# A nanobody on the helical face of an RNase III domain protein

An asparagine sits amid the hydrophobic side chains of a helical surface, its amide able both to donate and to accept hydrogen bonds. It belongs to the target, an RNase III domain-containing protein from Candidatus Marsarchaeota, and the binder is a nanobody. All structures here are computer models, and the effects on binding are predicted from them, not measured.

Target sequence: MNYNDLIRIVLDDKKYSIVGDALLNAAATLHSIDKGKPKSVRVKNTVLANALRQVGLSDIHRRSKHKLADIYEAIVGYAYLNNLITLEDLRSIFVRFESERLDSDAFIATLNFLIGKIKGEGKI

Starting nanobody: QVQLVESGGGSVQAGGSLRLSCAASGYTDSIDVMAWFRQAPGKGDERVAVIYEFVGATNYADSVKGRFTISQDNAKNTVYLQMNSLKPEDTALYYCASWTYDPGGGLTENWGQGTQVTVSS

In silico complex, binder last:
């Protein structure tokens, strides 16, 4: 299974983006606590879209930022619902970033981790 | 248990090139992230380049964009830093780092000892 197949799978079912959105916001909120600046965090669509664009997936650069953010969130939700990742995995990736405000580099690192887990299960 | 050993440092004239190597050993899983850092005299550490193994994405410090290239070989035991158009301000101790994310949220990071790069005018 390649990236295009993964994107088709995750877009066919809204549960993936719903779960992924919740997980990313929870992990980012925990990160703010870990960095001593506790606040409720919602991860911005532009940050997720920018991360997805930098990994060079086919046809992905033509999609709107909302659609790209939905795809990012759906990949997270897919990995979670298939027992490939936990909330603590996401939190541990964020720990190496010093700022409580996560930028696109943190989400490239997260995407790299997600793809590594999905490939390791033979799903890509 | 990952060990990182850098090589390829040395002295070179401004405008010259060097290729640094970072050989990784002692790991049982793929390394998720490899990066090159440098420390110049009187300055803090700077991440020069990073490569994300599974998505193939790379990123660079602004000071080296267009001059330096990070890459890895097919065996994925070694990463390289190709440094072109070297300047005296590139003089630093260059060292590599790796990150592996373990099941259950563990993070294992490793640092190499470094290799000296000296660029003379």
């Amino acid at each position: 299974m390649n990236y295009n197949d993964l994107i088709r799978i995750v877009l066919d079912d809204k549960k993936y983006s719903i779960v992924g959105d919740a997980l990313l916001n929870a992990a980012a909120t925990l990160h703010s606590i870990d960095k001593g600046k506790p606040k409720s965090v919602r991860v911005k669509n532009t940050v997720l879209a920018n991360a997805l664009r930098q990994v060079g997936l086919s046809d992905i650069h033509r999609r709107s930022k909302h659609k790209l953010a939905d795809i990012y969130e759906a990949i997270v939700g897919y990995a979670y619902l298939n027992n490939l990742i936990t909330l603590e995995d996401l939190r541990s990736i964020f720990v190496r970033f010093e700022s409580e405000r996560l930028d696109s580099d943190a989400f490239i690192a997260t995407l790299n981790f997600l793809i590594g887990k999905i490939k390791g299960e033979g799903k890509i | 248990q990952v060990q990182l050993v850098e090589s390829g440092g040395g002295s070179v004239q401004a405008g010259g090139s060097l290729r640094l190597s970072c050989a990784a050993s002692g790991y049982t899983d793929s390394i998720d992230v490899m990066a090159w850092f440098r420390q110049a005299p009187g300055k803090g550490d700077e991440r020069v380049a990073v490569i994300y193994e599974f998505v193939g994405a790379t990123n660079y410090a602004d000071s080296v964009k267009g001059r330096f290239t990070i890459s890895q070989d097919n065996a994925k035991n070694t990463v390289y830093l190709q440094m072109n158009s070297l300047k005296p301000e590139d003089t630093a101790l260059y060292y590599c780092a790796s990150w592996t994310y373990d099941p259950g949220g563990g993070l294992t990071e490793n640092w190499g000892q470094g290799t000296q790069v000296t660029v003379s005018s």

Numbering is sequential along each chain and follows no antibody scheme. Each trial alters the nanobody and is compared with the parent sequence, the best design up to that point.

## The loops around target N112

At the start, the asparagine, target N112, hydrogen-bonds to the backbone of binder D32 in CDR1 and E53, F54 and V55 in CDR2. In CDR3, binder W99 and Y101 reach target R96, while framework R47 forms a salt bridge with target D105.

Trial 1 makes the substitution V55->M, which is predicted to be severely damaging. The binder's valine rests against target V55, L111, N112 and I115, whereas the methionine variant has no reliable placement. Both side chains are hydrophobic, so the spot may need valine's short, branched shape as well. The parent sequence stays.

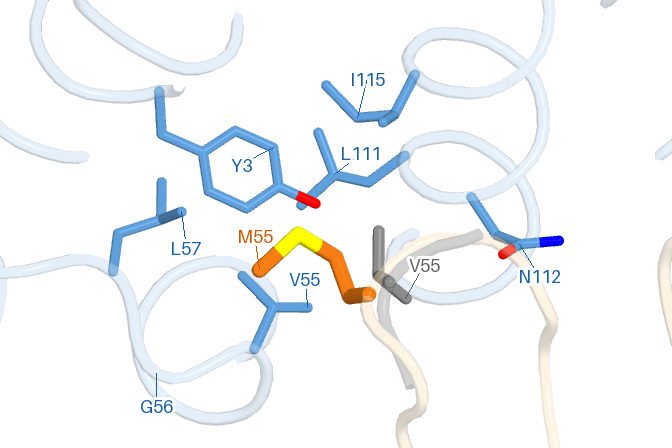
V55->M, laid onto the earlier pose near target V55, L111, N112 and I115, with the old side chain gray, the new one orange and target residues blue. The close-ups each come from a single predicted structure, whose polar contacts are dashed; the text goes by what most predictions agree on, which may be fewer bonds.

In trial 2, V33->I in CDR1, computed binding goes up. Valine only grazes target R96 and N112, but isoleucine reaches target F97, A109 and F113, and binder W99 also gains contact with F97. The extra carbon probably fills a hydrophobic gap, outweighing a lost hydrogen bond from binder Y52 to target D105. This becomes the parent sequence.

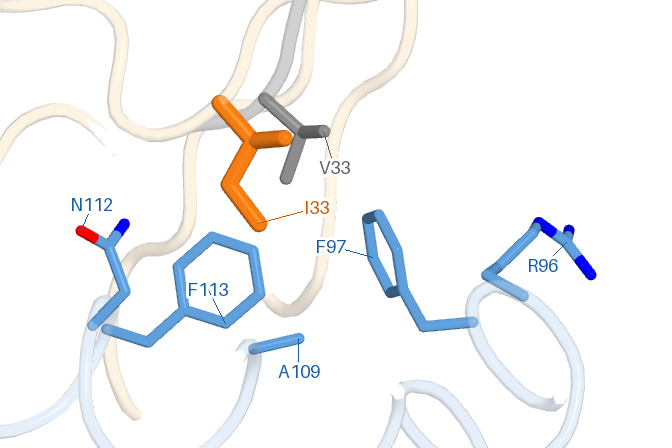
V33->I beside target F97, A109 and F113.

Trial 3 pairs D32->L with F54->V, and the result is expected to be a stronger binder. Both positions keep their backbone hydrogen bonds to target N112. Leucine gives up the aspartate's contact with target F113, while valine adds target I115 to the phenylalanine's contacts with N112 and G116. Binder Y52 regains its bond to target D105, though I33 loses target A109 and F113. Neither substitution can be credited alone, and both are carried forward.

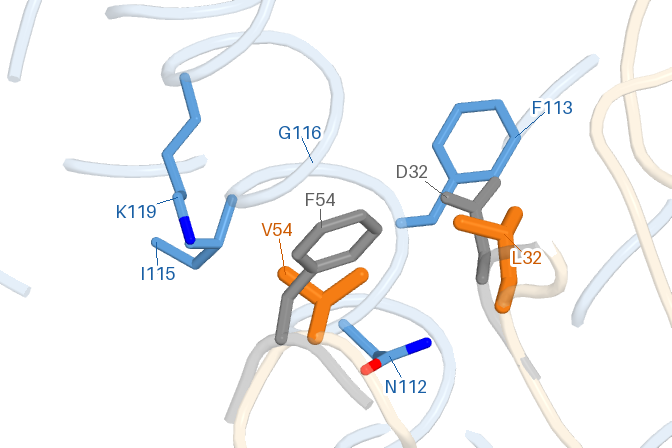
F54->V and D32->L with target N112, F113, I115 and G116.

## CDR2 between target D105 and G116

Trial 4 combines E53->T, A57->N, N59->H and W99->V, and is computed to be strongly unfavorable. Position 53 remains marginal, and the new N57 gains a hydrogen bond to the backbone of target Q54. However, target D105 loses its hydrogen bonds from binder positions 52 and 59 and its salt bridge with R47. Position 99 shifts from target F97 to R96. These losses plausibly outweigh the gain, and the set is dropped.

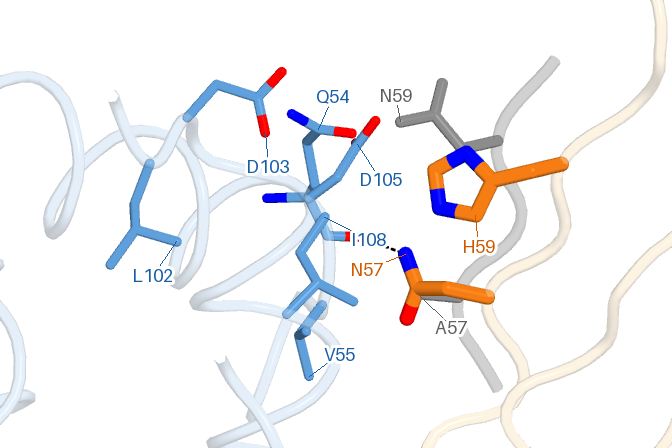
A57->N and N59->H near target Q54, V55, D105 and I108.

With V50->D in trial 5, computed binding goes down sharply. The valine lies just within reach of target D105, and the aspartate variant cannot be placed with confidence. Repulsion between neighboring carboxylates is a likely reason. Valine is retained.

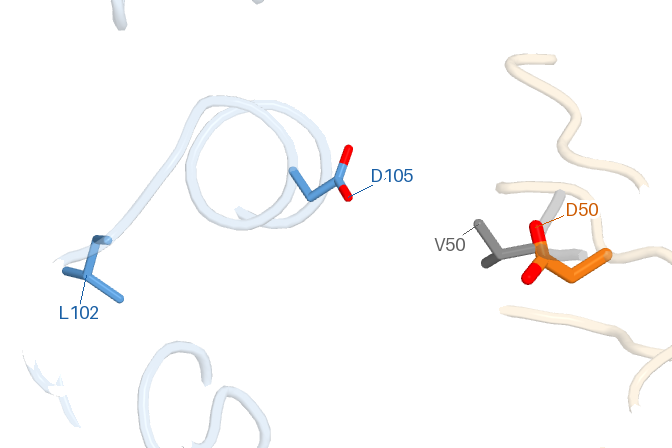
V50->D near target L102 and D105.

Trial 6 brings Y52->W, V54->I, G106->E and L107->N, together expected to hurt badly. No dependable pose emerges. In the parent sequence, binder Y52 hydrogen-bonds to target D105, G106 bonds through its backbone to target D89, and L107 lies against target I93, F97 and F113. Losing the tyrosine hydroxyl or making that leucine polar could each be costly, but the causes cannot be separated. None is kept.

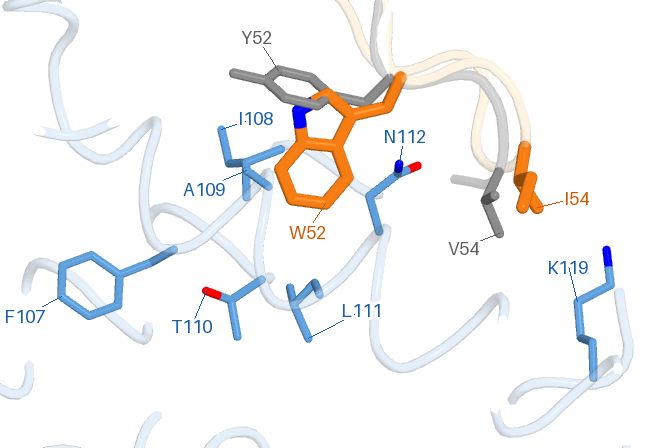
Y52->W and V54->I, overlaid on the earlier pose by target I108, A109, L111 and N112.

The substitutions of trial 7, Y52->H, V54->A, V55->P and N59->S, are predicted to be highly damaging. The model again finds no trustworthy arrangement. Shorter side chains may fall short of target D105, I108 and I115, and proline lacks the backbone NH with which position 55 could bond to target N112. The parent sequence stands.

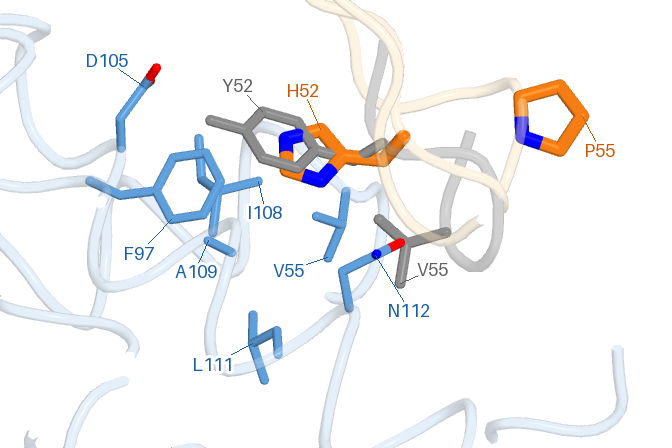
Y52->H and V55->P, superposed on the earlier pose with target V55, D105, I108 and N112.

Trial 8, V54->Y, gives what is expected to be a weaker binder. Tyrosine preserves the backbone bond to target N112 but misses target I115, just as the original phenylalanine does. Farther off, binder G106 loses its bond to target D89. A compact, branched side chain seems to fit here better than a ring, and valine stays.

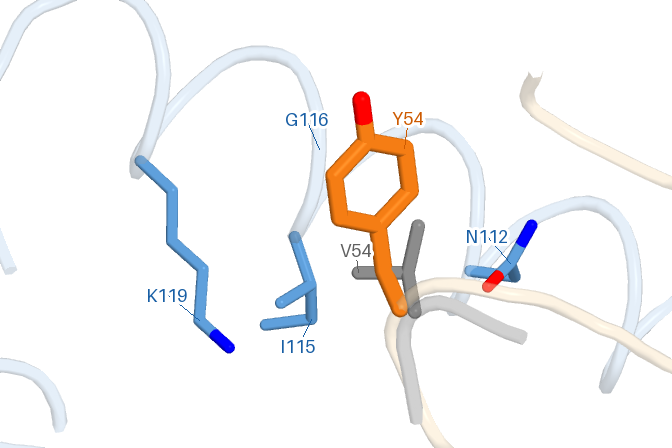
V54->Y with target N112, I115 and G116.

Trial 9 introduces E53->K, A57->V, T100->S and E109->D, a set predicted to be advantageous. Where alanine only brushes the surface, binder V57 settles against target V55 and I108. Binder L32 also picks up target F113, and Y52 picks up target F97. Positions 53 and 109 remain peripheral, and 100 makes no lasting contact. The added hydrophobic contact is a plausible source of the gain, though it is not isolated. All four enter the parent sequence.

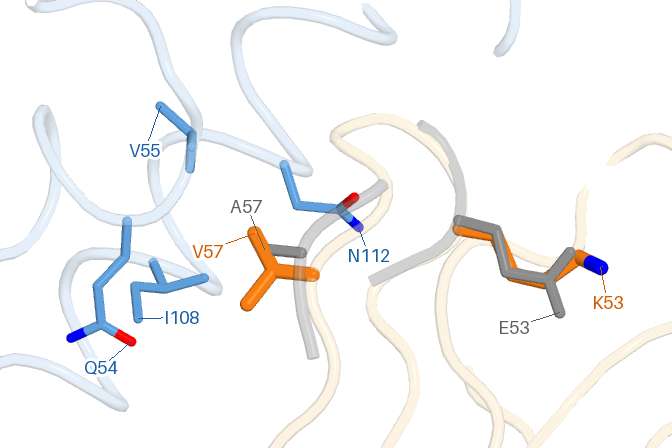
A57->V and E53->K near target Q54, V55, I108 and N112.

## CDR3 and the surface around target R96 and F113

In trial 10, N59->Y, Y101->K, G106->A and L107->W send computed binding steeply down. Position 59 still bonds to target D105, and the new K101 forms a salt bridge with target D89. It gives up, however, the tyrosine's hydrogen bonds to the backbone of target F113 and K117. Binder A106 loses target D89, W107 misses the leucine's contacts with target F97 and F113, and R47 loses its salt bridge. The new ion pair apparently cannot compensate, and the set is discarded.

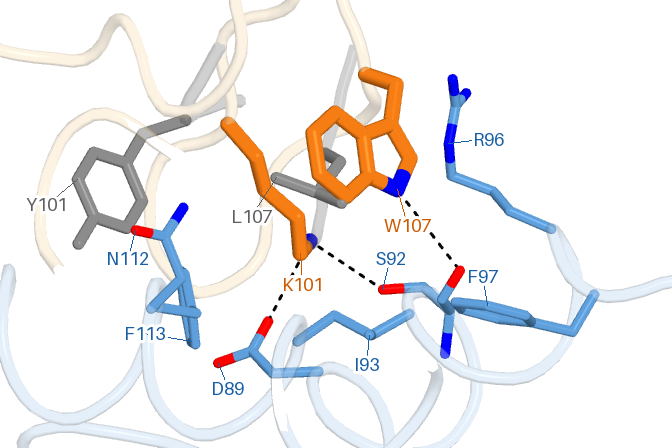
Y101->K and L107->W among target D89, S92, I93, R96, F97 and F113.

Trial 11 makes a single substitution, D109->N, computed to be very unfavorable. Either side chain only skims target R96, so direct contact explains little. Yet binder L107 loses its backbone bond and packing with R96, and G106 its bond to target D89. A negative charge near the arginine may help position the loop. Aspartate remains.

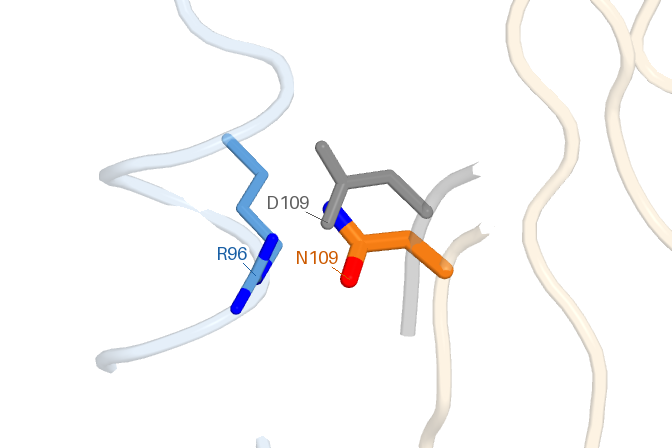
D109->N beside target R96.

S30->F, in trial 12, is expected to hurt. Neither residue at this CDR1 position makes steady contact with the target. Binder Y101 trades its bonds to the backbone of target F113 and K117 for another bond to K117, and leaves target G116. Any effect seems indirect, and serine is kept.

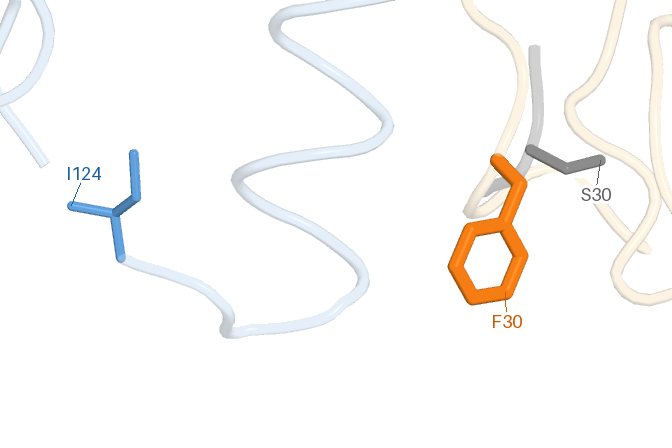
S30->F with target I124.

For trial 13, which combines V55->N, G105->R, G106->Y and D109->Y, the variant is expected to be a far weaker binder. Its position on the target is unresolved. A polar amide replaces the valine facing target V55, while CDR3 loses its flexible glycine pair and the acid near target R96. Any of these could contribute, and none is adopted.

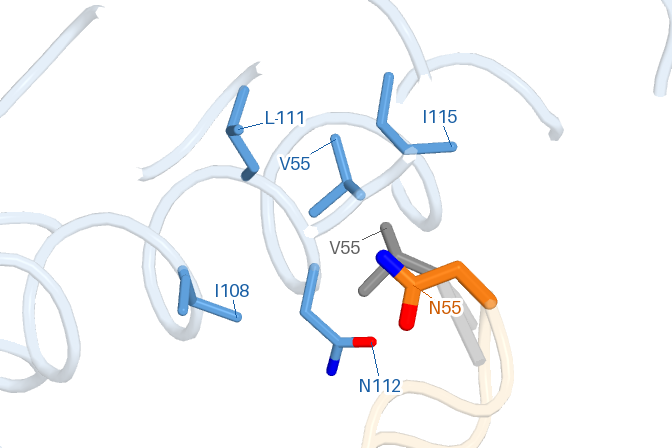
V55->N, laid onto the earlier pose near target V55, L111, N112 and I115.

## The helix from target D105 to K117 and its neighbors

Trial 14 joins V54->N with Y101->L and is predicted to be severely damaging. Asparagine adds a hydrogen bond to the backbone of target N112 but loses target G116. Leucine still touches target F113 and K117, yet has no hydroxyl to bond to their backbone. The extra bond at 54 does not rescue the pair, so the parent sequence is unchanged.

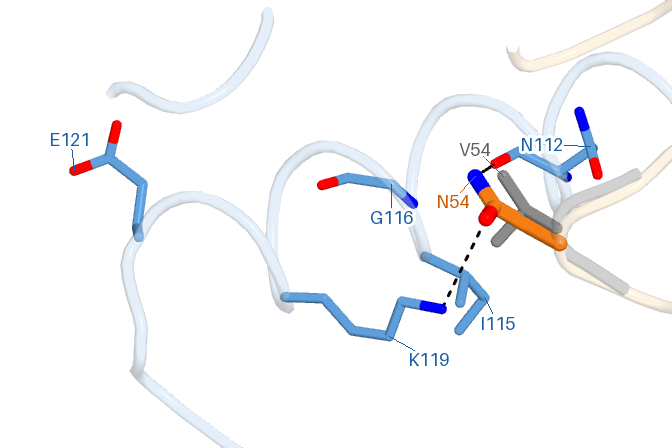
V54->N with target N112, I115 and G116.

L32->P, V55->L, G105->L and D109->F, in trial 15, are computed to be strongly unfavorable. Locally, little seems lost: proline keeps the contacts of position 32, binder L55 adds target L111, L105 drifts clear of target D89, and F109 leans on target R96. Elsewhere, binder V57 loses target I108 and Y101 lets go of target F113. Added bulk may displace these neighbors. The set is not retained.

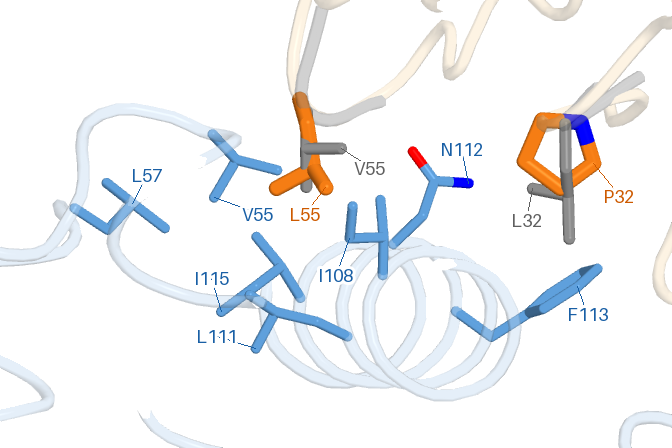
V55->L and L32->P near target V55, L111, N112 and F113.

Computed binding goes far down in trial 16, with D29->N, Y101->H, G105->E and D109->L. Positions 29 and 105 make no steady contact afterward, and 109 stays marginal. Histidine keeps only the contact with target K117, without the tyrosine's hydrogen bonds. Binder W99, G106 and L107 also lose interactions with target F97, D89 and R96, respectively, suggesting a general loosening of CDR3. All are dropped.

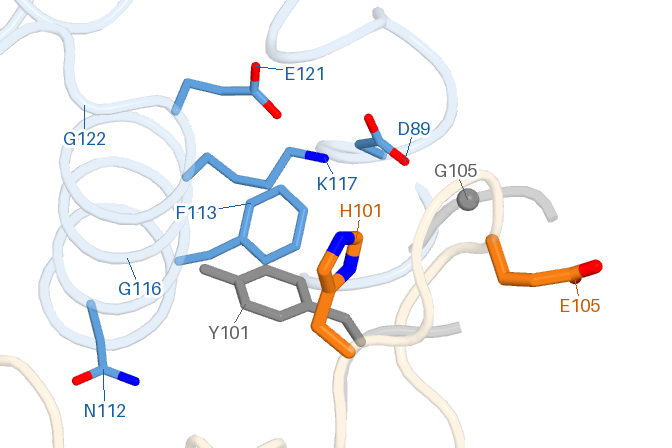
Y101->H and G105->E with target D89, F113, G116 and K117.

Trial 17 tests G106->D alone, which is expected to hurt. The glycine's backbone bond to target D89 disappears, and binder Y101 loses target G116 and its bond to the K117 backbone. Since alanine also loses D89 in trial 10, the loop may need glycine's conformational freedom, with charge repulsion a possible added cost. Glycine stays.

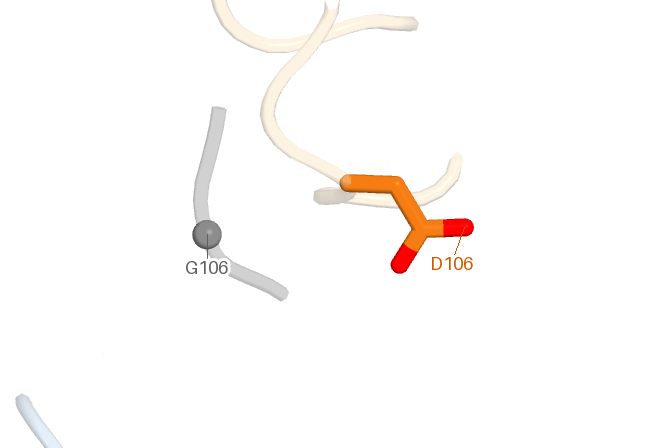
G106->D, with the old binder laid onto the new pose and no target residue near enough to draw.

Trial 18 combines Y52->N, K53->R, G106->D and L107->D, and is predicted to be highly damaging. No credible complex forms in the model. Binder Y52 had spanned target F97, D105, I108, A109 and N112, and L107 had covered target I93, R96, F97 and F113. Small polar replacements probably leave these surfaces poorly covered, and G106->D is already computed to be unfavorable alone. The set is rejected.

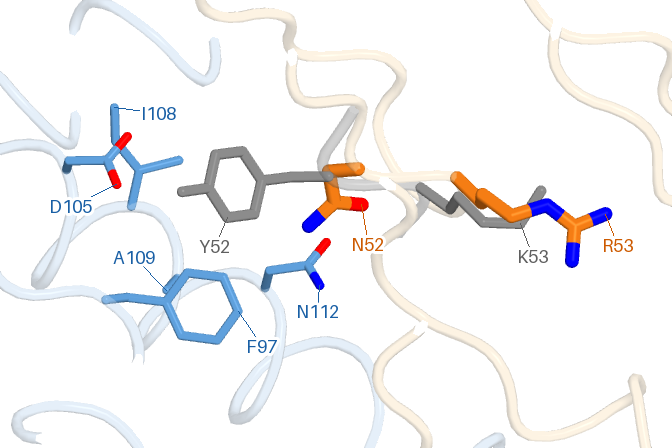
Y52->N and K53->R, overlaid on the earlier pose with target F97, D105, I108, A109 and N112.

## The whole interface

The best design comes from trial 9 and carries D32->L, V33->I, E53->K, F54->V, A57->V, T100->S and E109->D. It is expected to be a much stronger binder than the starting nanobody, and its interface is modelled with confidence.

Final nanobody: QVQLVESGGGSVQAGGSLRLSCAASGYTDSILIMAWFRQAPGKGDERVAVIYKVVGVTNYADSVKGRFTISQDNAKNTVYLQMNSLKPEDTALYYCASWSYDPGGGLTDNWGQGTQVTVSS

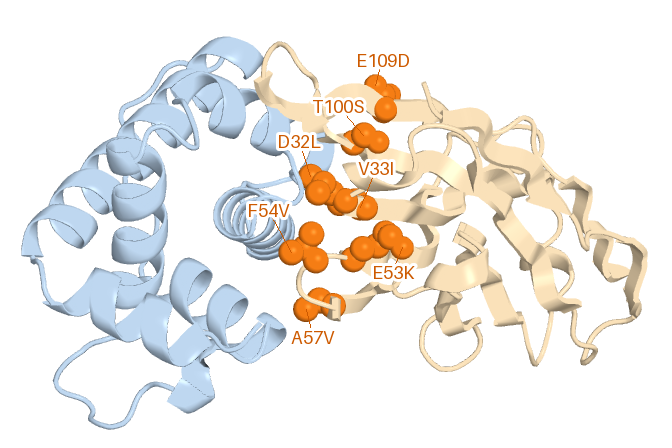
The whole final complex, with the target pale blue, the binder pale orange and side chains that differ from the start as orange spheres.

The predictions favor a binder that offers target N112 backbone hydrogen bonds from positions 32, 54 and 55, surrounded by well-fitted hydrophobic side chains. Valines at 54, 55 and 57 suit the patch formed by target V55, I108 and I115, while binder L32, I33, W99 and L107 cover target F97 and F113 between them. Tyrosines at 52 and 101 combine packing with hydrogen bonds, the first to target D105, assisted by binder R47 and N59, and the second to the backbone of target F113 and K117. CDR3 does best with glycine at 106 and an acid at 109, near target R96.

The predictions argue against an acid at binder position 50 or 106, a ring at 54, methionine at 55, phenylalanine at 30 and a neutral amide at 109. Replacing Y52, Y101 or L107 also looks risky, although that evidence comes only from combined substitutions.